# Minibinder design against a Chloroflexota dienelactone hydrolase family protein

Target sequence: MMQTREISTSELKGGGFLALPDRGGPHPGVVVIHEVHGLNEDIRKISRRFADAGYAALAVDMFTGRNRAICMTRYMAGMLMGSVNRYGIDDLKAALTFLAKNPAIDAQRLGAIGFCMGGGFAVAWACTDSRLKVIAPFYSSNPRPLDVVKRLCPVVGSYPEDDFTARAGRVLDEALTRHGIEHDIKIYPGTRHGFSNDLPTYDSVAAEDAWRRVTRFFERTIGR

Starting binder: MFDDIDDDDILFFFYTFESFYGPRFSLSRFLRLFRRIFGGRFSPSEERRLRRRLRRLYRRLRR

Structure prediction before any mutation:
């Protein structure tokens, strides 16, 4: 049985949710970056799903201990500016350090997955943190200037066709190809923003396909 | 400043901000928060242009 634990703010700024595989190890680790709704049950379920697949998963809480309105505005300002040093990235770097210090986790096999706002964080963060060996952005924007993505690790990205991020997905795909970076970017026909999250736009066929692509890609990059 | 930002990124911002505030979302609230963050970087003309652009994009989003 997997082990789950709430991480207190005394252990990690903002706290979080940690799901560990039951046995074996050391395991590859994944930081799970939530969307605008924060660290909710959907994100905890995703984290447990990674643990069932053999990954230690840490879902960070980007809101705890902060004024939510001010904090959200600062996150979104960084997204609009396209910054790879945006507010929040230092917290993610600290979360990865926290994860890497756990003896049950292999510090050389670390990745990130992020949704919406969190997807943008995953891309921007990975441009400045070589400890990340793979990322999985969902329905996200890109940093500016786009050429900074030449610094990325391998990427498995998932984007909805009927959404304002569809072009961002196509542009990222082209840039990663141009820079010779291993990637798998898919635009899902007939889907909308949030198709893999617990939202009215959830699409089970696309969500399950994206999960299979992510796990196959992670197995090849940071898995056993 | 905002003239360089892609419409898709503004729509993304709209989506996330609207999701966060729900029925209390407004252009005025958006602009007040941005002014607070950017410390008066908006001229009156920039704010008028931004307001018009956001209204246009908001109408497109809600169709």

All structures here were computed, and so was every verdict on whether a swap strengthened, weakened or preserved binding; nothing was measured.

## 1. Phe17→His and Leu33→Trp

The first candidate modeled was Phe17→His with Leu33→Trp, and it appeared to leave binding about the same. In the binder's first helix, Phe17 had grazed target Met72 and Thr73, whereas His17 rested on Met76. In its second helix, the larger Trp33 kept leucine's contact with target Thr73 and also reached Met76, Ala77 and Leu80. Covering more of this target helix brought no clear net benefit, and the starting binder remained the best design so far.

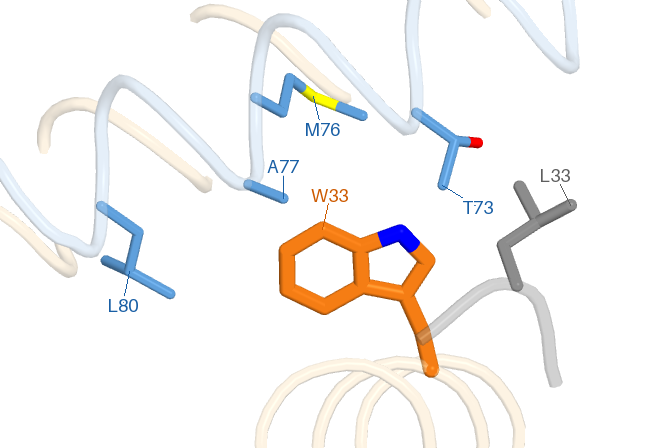
Leu33→Trp near target Thr73, Met76, Ala77 and Leu80, with the old side chain gray, the new one orange and target residues blue. Throughout, dashed lines are the polar contacts of just the one model drawn; the text follows the consensus of the predictions, so the two can differ.

## 2. Thr16→Phe and Leu33→Ser

Our model estimated that Thr16→Phe with Leu33→Ser diminished binding. Phe16, in the first helix, kept threonine's contacts with target Val36 and Met76 and added Cys116 and Met117. The small, polar Ser33 only brushed target Thr73, and binder Asp8 left target Phe164. Lost packing at 33 or an awkward fit of the rigid ring at 16 could have been responsible. Neither swap was kept.

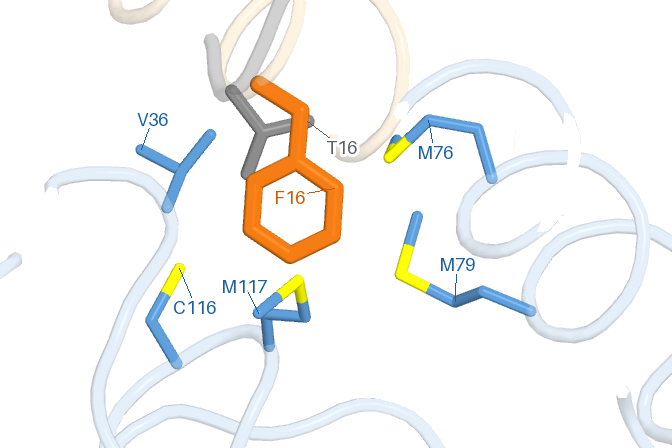
Thr16→Phe among target Val36, Met76, Met79, Cys116 and Met117.

## 3. Phe12→Pro and Tyr15→Phe

In the Phe12→Pro, Tyr15→Phe variant, the binder's predicted hold was far weaker, and the complex could not be modeled reliably. Phe12 had lain against target Met79, Cys116, Phe164, Thr165 and His193, with Tyr15, a helical turn away, sharing Cys116, Phe164 and His193. Proline removes the ring and tends to disrupt helices, making it a likelier cause than the loss of tyrosine's hydroxyl. The pair was dropped.

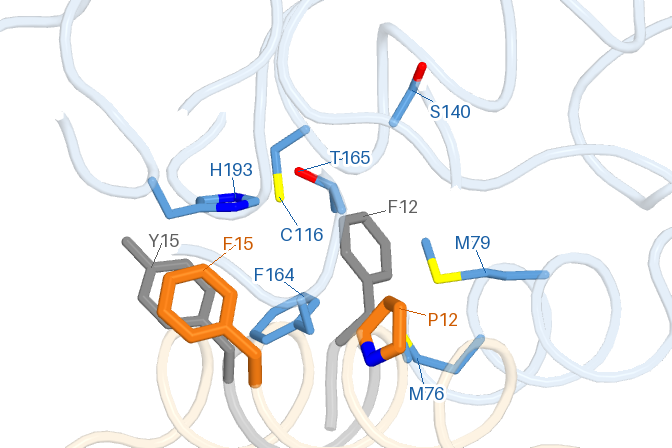
Phe12→Pro and Tyr15→Phe, with target residues including Met79, Cys116, Phe164 and His193.

## 4. Phe12→Leu and Tyr15→Val

Predicted affinity went down with Phe12→Leu and Tyr15→Val. Leu12 retained only target Thr165, and Val15 only Phe164. Both were still hydrophobic, but apparently too short to replace the rings against target Cys116 and His193. Binder Leu61 gained a contact with Phe164, yet the starting binder stayed ahead.

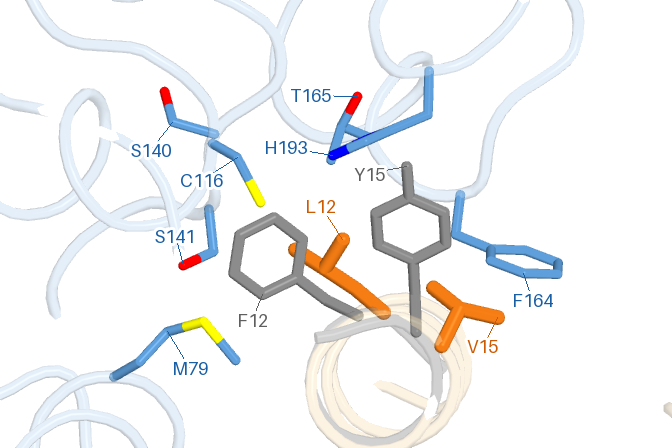
Phe12→Leu and Tyr15→Val, with target residues including Cys116, Phe164, Thr165 and His193.

## 5. Asp6→Phe and Phe20→Glu

Modeling Asp6→Phe with Phe20→Glu suggested severely impaired binding, with no trustworthy placement of the binder. Asp6, in the binder's N-terminal loop, had formed a salt bridge with target Arg167, which phenylalanine cannot do. Phe20, in the first helix, had covered target Arg68, Ala69 and Met72. A charged glutamate plausibly suited that largely nonpolar contact poorly, even with an arginine nearby. Both swaps were discarded.

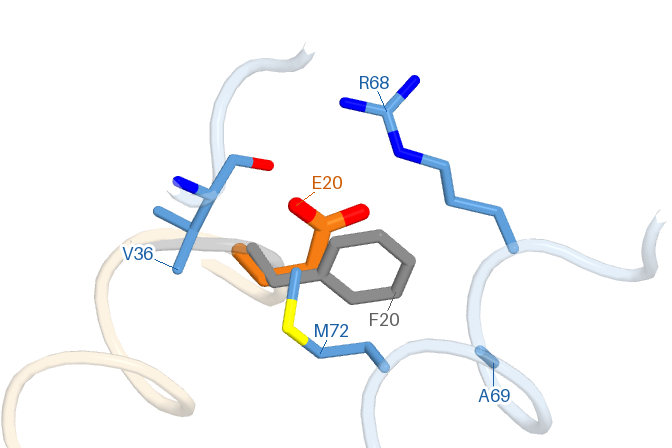
Phe20→Glu beside target Val36, Arg68, Ala69 and Met72.

## 6. Tyr15→Thr and Arg36→Tyr

By our model's estimate, Tyr15→Thr with Arg36→Tyr reduced binding. Thr15 gave up tyrosine's packing on target Cys116 and His193 and only skimmed Phe164, while binder Thr16 lost target Val36. Binder position 36, in the second helix, made no lasting target contact with either side chain. The missing ring at 15 was therefore the more likely explanation, and the candidate was set aside.

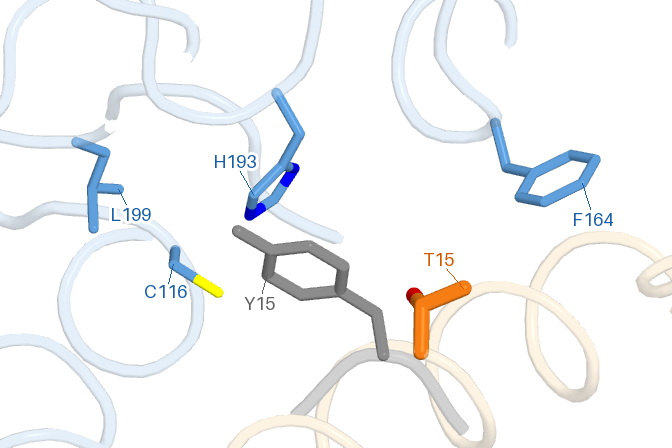
Tyr15→Thr near target Cys116, Phe164, His193 and Leu199.

## 7. Ile10→Lys and Ser19→Asp

With Ile10→Lys and Ser19→Asp, the predicted grip was much weaker, and no dependable binding arrangement emerged. Both positions lay in the first helix, where Ile10 had only brushed target Leu80, and Ser19 target Val36 and His37. Such light contacts did not explain so large a drop, although placing charges beside nonpolar surface may have been costly. Neither swap was retained.

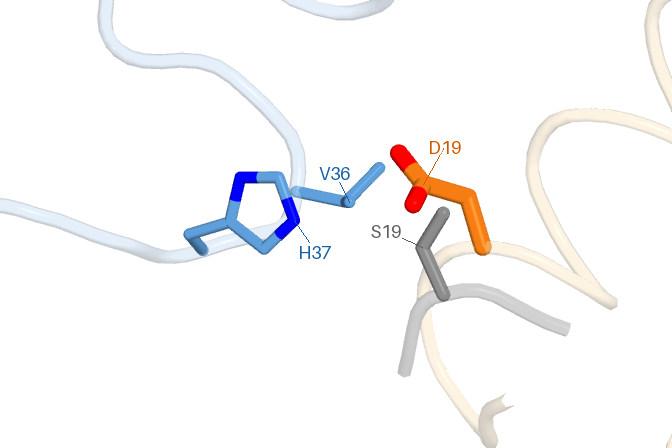
Ser19→Asp next to target Val36 and His37.

## 8. Phe13→Gly and Thr16→Met

Phe13→Gly together with Thr16→Met raised predicted affinity. Gly13 surrendered phenylalanine's packing on target Met76, Met79 and Leu80, merely grazing the methionines. Met16 kept target Val36 and Met76 and extended to Met72 and Met117, while binder Phe12 traded target His193 for Ser140.

Flexible methionine may have fitted this hydrophobic patch better than the ring in candidate 2, perhaps helped by room freed at 13, though neither swap was tested alone. This became the best design so far.

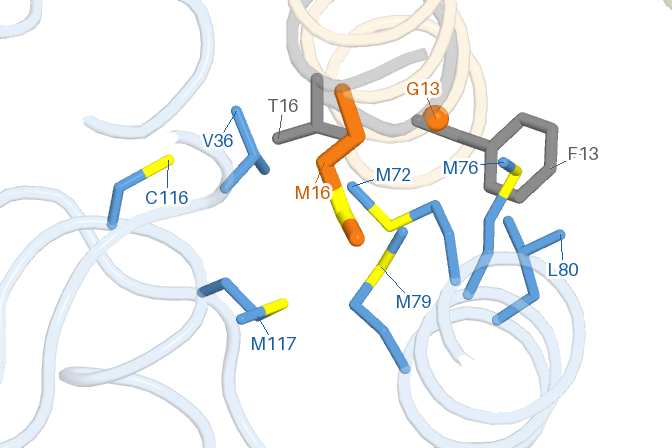
Thr16→Met and Phe13→Gly, with target residues including Val36, Met72, Met76, Leu80 and Met117.

## 9. Phe17→Leu and Leu61→Tyr

Next modeled were Phe17→Leu and Leu61→Tyr, which appeared to enhance binding. Leu17 lay against target Met76, as Phe17 had in the best design so far. Position 61, in the binder's third helix, had no persistent target contact before or after. The contacts did not account for the gain. Both swaps were carried forward.

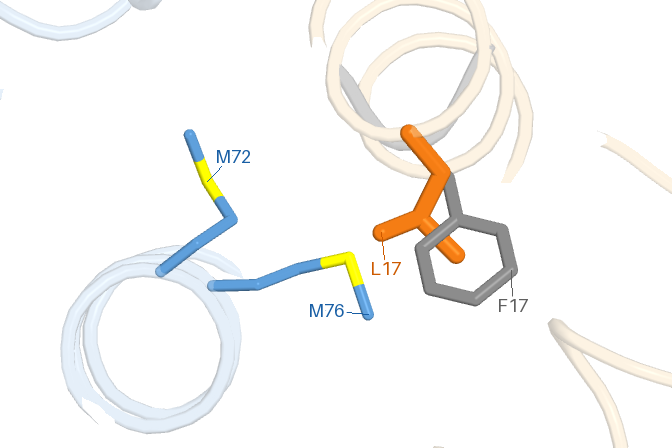
Phe17→Leu beside target Met72 and Met76.

## 10. Asp9→Glu and Phe20→Leu

Our model estimated that Asp9→Glu with Phe20→Leu made little difference to binding. Glu9, in the first helix, preserved the negative charge, the salt bridge to target Arg144 and the contact with Met79. Leu20 lost target Phe63 but held Arg68, Ala69 and Met72. Elsewhere, binder Met16 gained target Met72 and Tyr75, while binder Leu33 lost Thr73 and Met76. Similar side-chain chemistry seemed sufficient at both swapped positions, but the design from candidate 9 stayed in place.

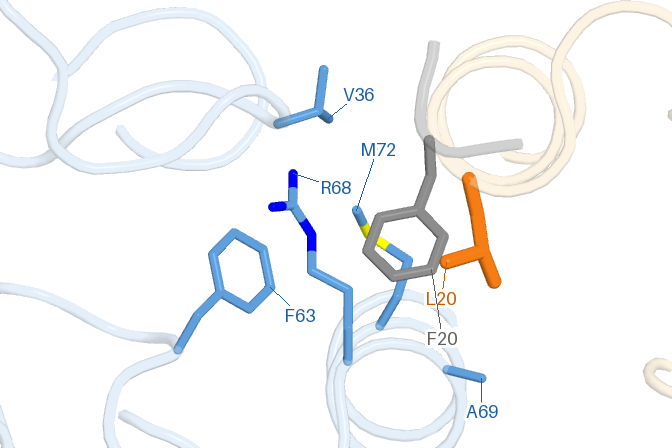
Phe20→Leu among target Val36, Phe63, Arg68, Ala69 and Met72.

## 11. Asp6→Phe and Phe12→Leu

The Asp6→Phe, Phe12→Leu variant was predicted to hold the target more weakly. Phe6 leaned on target Arg144 in place of the salt bridge to Arg167, which binder Asp4 took over. Leu12 kept target Met79, Phe164 and Thr165 but lost Cys116, Ser140, Ser141 and His193. As in candidate 4, leucine seemed to underfill this site, although binder Ile5 and Leu33 also lost packing. The swaps were not adopted.

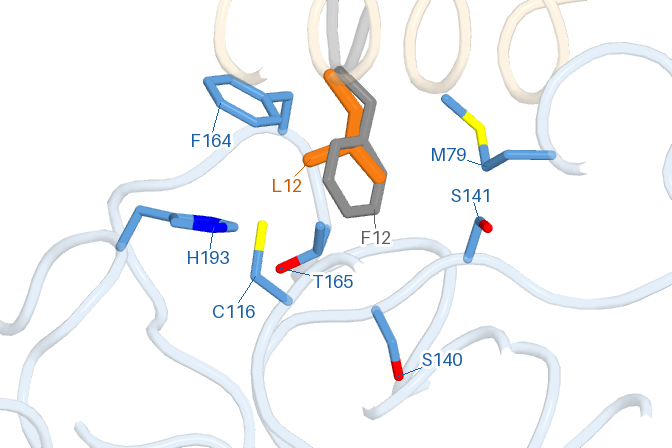
Phe12→Leu, with target residues including Cys116, Ser140, Ser141, Phe164 and His193.

## 12. Phe12→Ile and Ser19→Asn

Predicted affinity stayed roughly level with Phe12→Ile and Ser19→Asn. Of the ring's target contacts, Ile12 kept only Ser141 and Thr165. Asn19 packed against target His37 and hydrogen-bonded to it, where serine had made glancing contact. This neutral polar partner may have offset the loss at 12, as may new packing of binder Met16 and Leu17 on target Met72. The best design so far was unchanged.

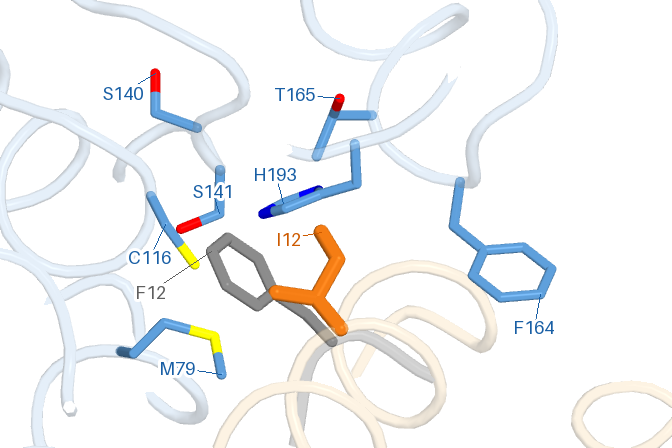
Phe12→Ile, with target residues including Cys116, Ser141, Phe164, Thr165 and His193.

## 13. Ile5→Val and Asp6→Pro

When Ile5→Val and Asp6→Pro were modeled, binding appeared to improve. Val5 kept target Leu80 and added Arg144, and Pro6 also settled against Arg144, giving up the salt bridge to Arg167. In the same binder loop, Phe2 gained target Leu80 and Met81, and Asp4 formed a salt bridge with Arg144. These gains came as binder Asp9 and Phe12 lost target Met79 and Asp8 lost Phe164.

Proline may have steadied the loop in a useful shape, which phenylalanine at 6 would not have done, but its effect was not separated from valine's. This became the best design so far.

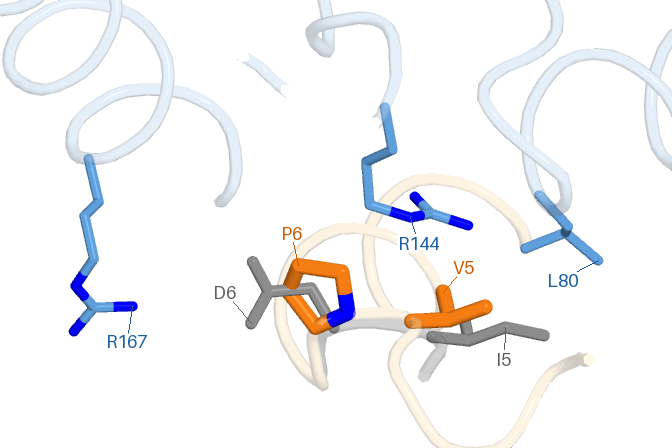
Ile5→Val and Asp6→Pro near target Leu80, Arg144 and Arg167.

## 14. Phe34→Tyr and Phe42→Leu

Our model put binding at about the same level after Phe34→Tyr and Phe42→Leu. In the second helix, Tyr34 touched target Leu80 rather than Thr73 and Ala77, while loop position 42 still made no stable target contact. Binder Asp9 and Phe12 regained target Met79, but Phe2 lost its packing and Asp4 its salt bridge. The changes seemed to cancel, and neither swap was kept.

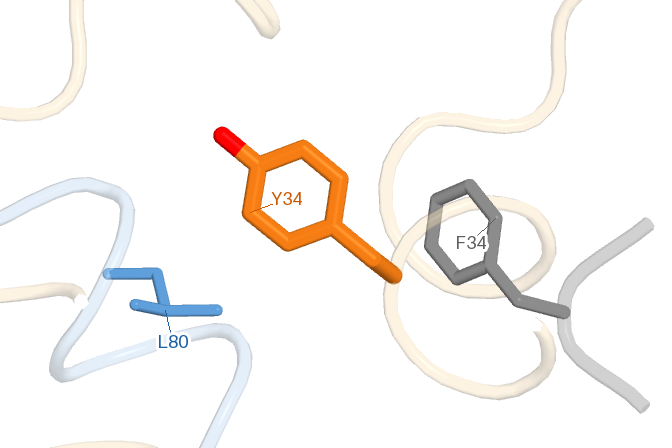
Phe34→Tyr near target Leu80, with the old binder superimposed on the new pose.

## 15. Phe20→Ile and Tyr61→Thr

In the Phe20→Ile, Tyr61→Thr variant, the computed hold was weaker. Ile20 kept target Arg68 and Met72 and added Ala69, but lost Val36 and Phe63. Tyr61 had by now come to rest on target Phe164, a contact Thr61 lacked, and the N-terminal loop also loosened from target Met81 and Arg144. Since leucine had been tolerated at 20, ring loss there was probably not the whole explanation. The pair was dropped.

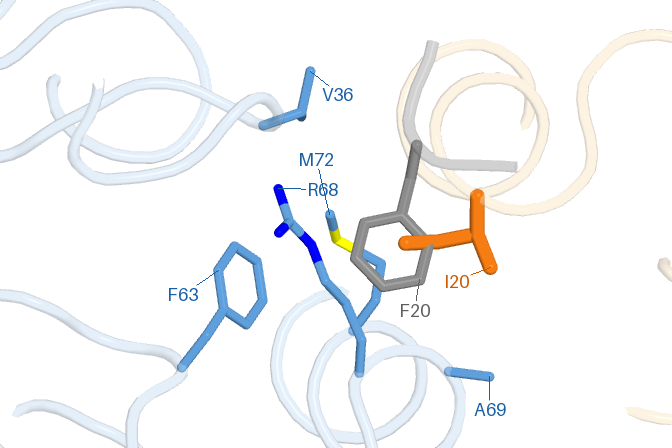
Phe20→Ile among target Val36, Phe63, Arg68, Ala69 and Met72.

## The final design

Candidate 13 was the best overall, carrying Ile5→Val, Asp6→Pro, Phe13→Gly, Thr16→Met, Phe17→Leu and Leu61→Tyr. It was predicted to bind far better than the starting binder, with a confidently modeled interface.

Final sequence: MFDDVPDDDILFGFYMLESFYGPRFSLSRFLRLFRRIFGGRFSPSEERRLRRRLRRLYRRYRR

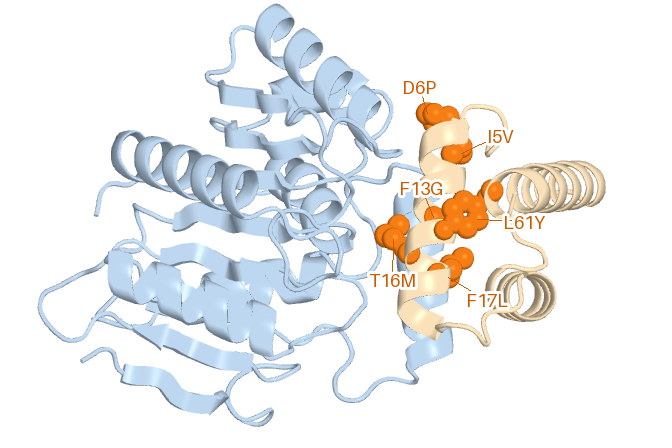
The final complex, with the target pale blue, the binder pale orange and side chains that differ from the start as orange spheres.

## What this target wants from a binder

The predictions favored a largely hydrophobic first helix. Aromatic rings suited binder positions 12 and 15, near target His193, with Phe12 also reaching Cys116, Ser140, Ser141 and Thr165. Flexible methionine at 16, paired with glycine at 13, suited target Val36, Met76 and Met117. Position 20 took a large nonpolar side chain, phenylalanine or leucine, against target Arg68 and Met72.

Around this core, binder Leu33, Phe34, Ile37 and Phe38 covered the target helix from Ala69 to Ala77, and Leu11 and Tyr61 met target Phe164. Val5 and Pro6 were favored together in the N-terminal loop. Acidic side chains at binder positions 4 and 9 paired with target Arg144, and one at 8 with Arg167.

The predictions argued against proline at 12, small side chains at 15, and new charges at 10, 19 or 20, though each was seen only alongside another swap. Shrinking Phe12 was tolerated only as isoleucine accompanied by Asn19. Extra bulk and wider contact did not by themselves ensure better predicted binding.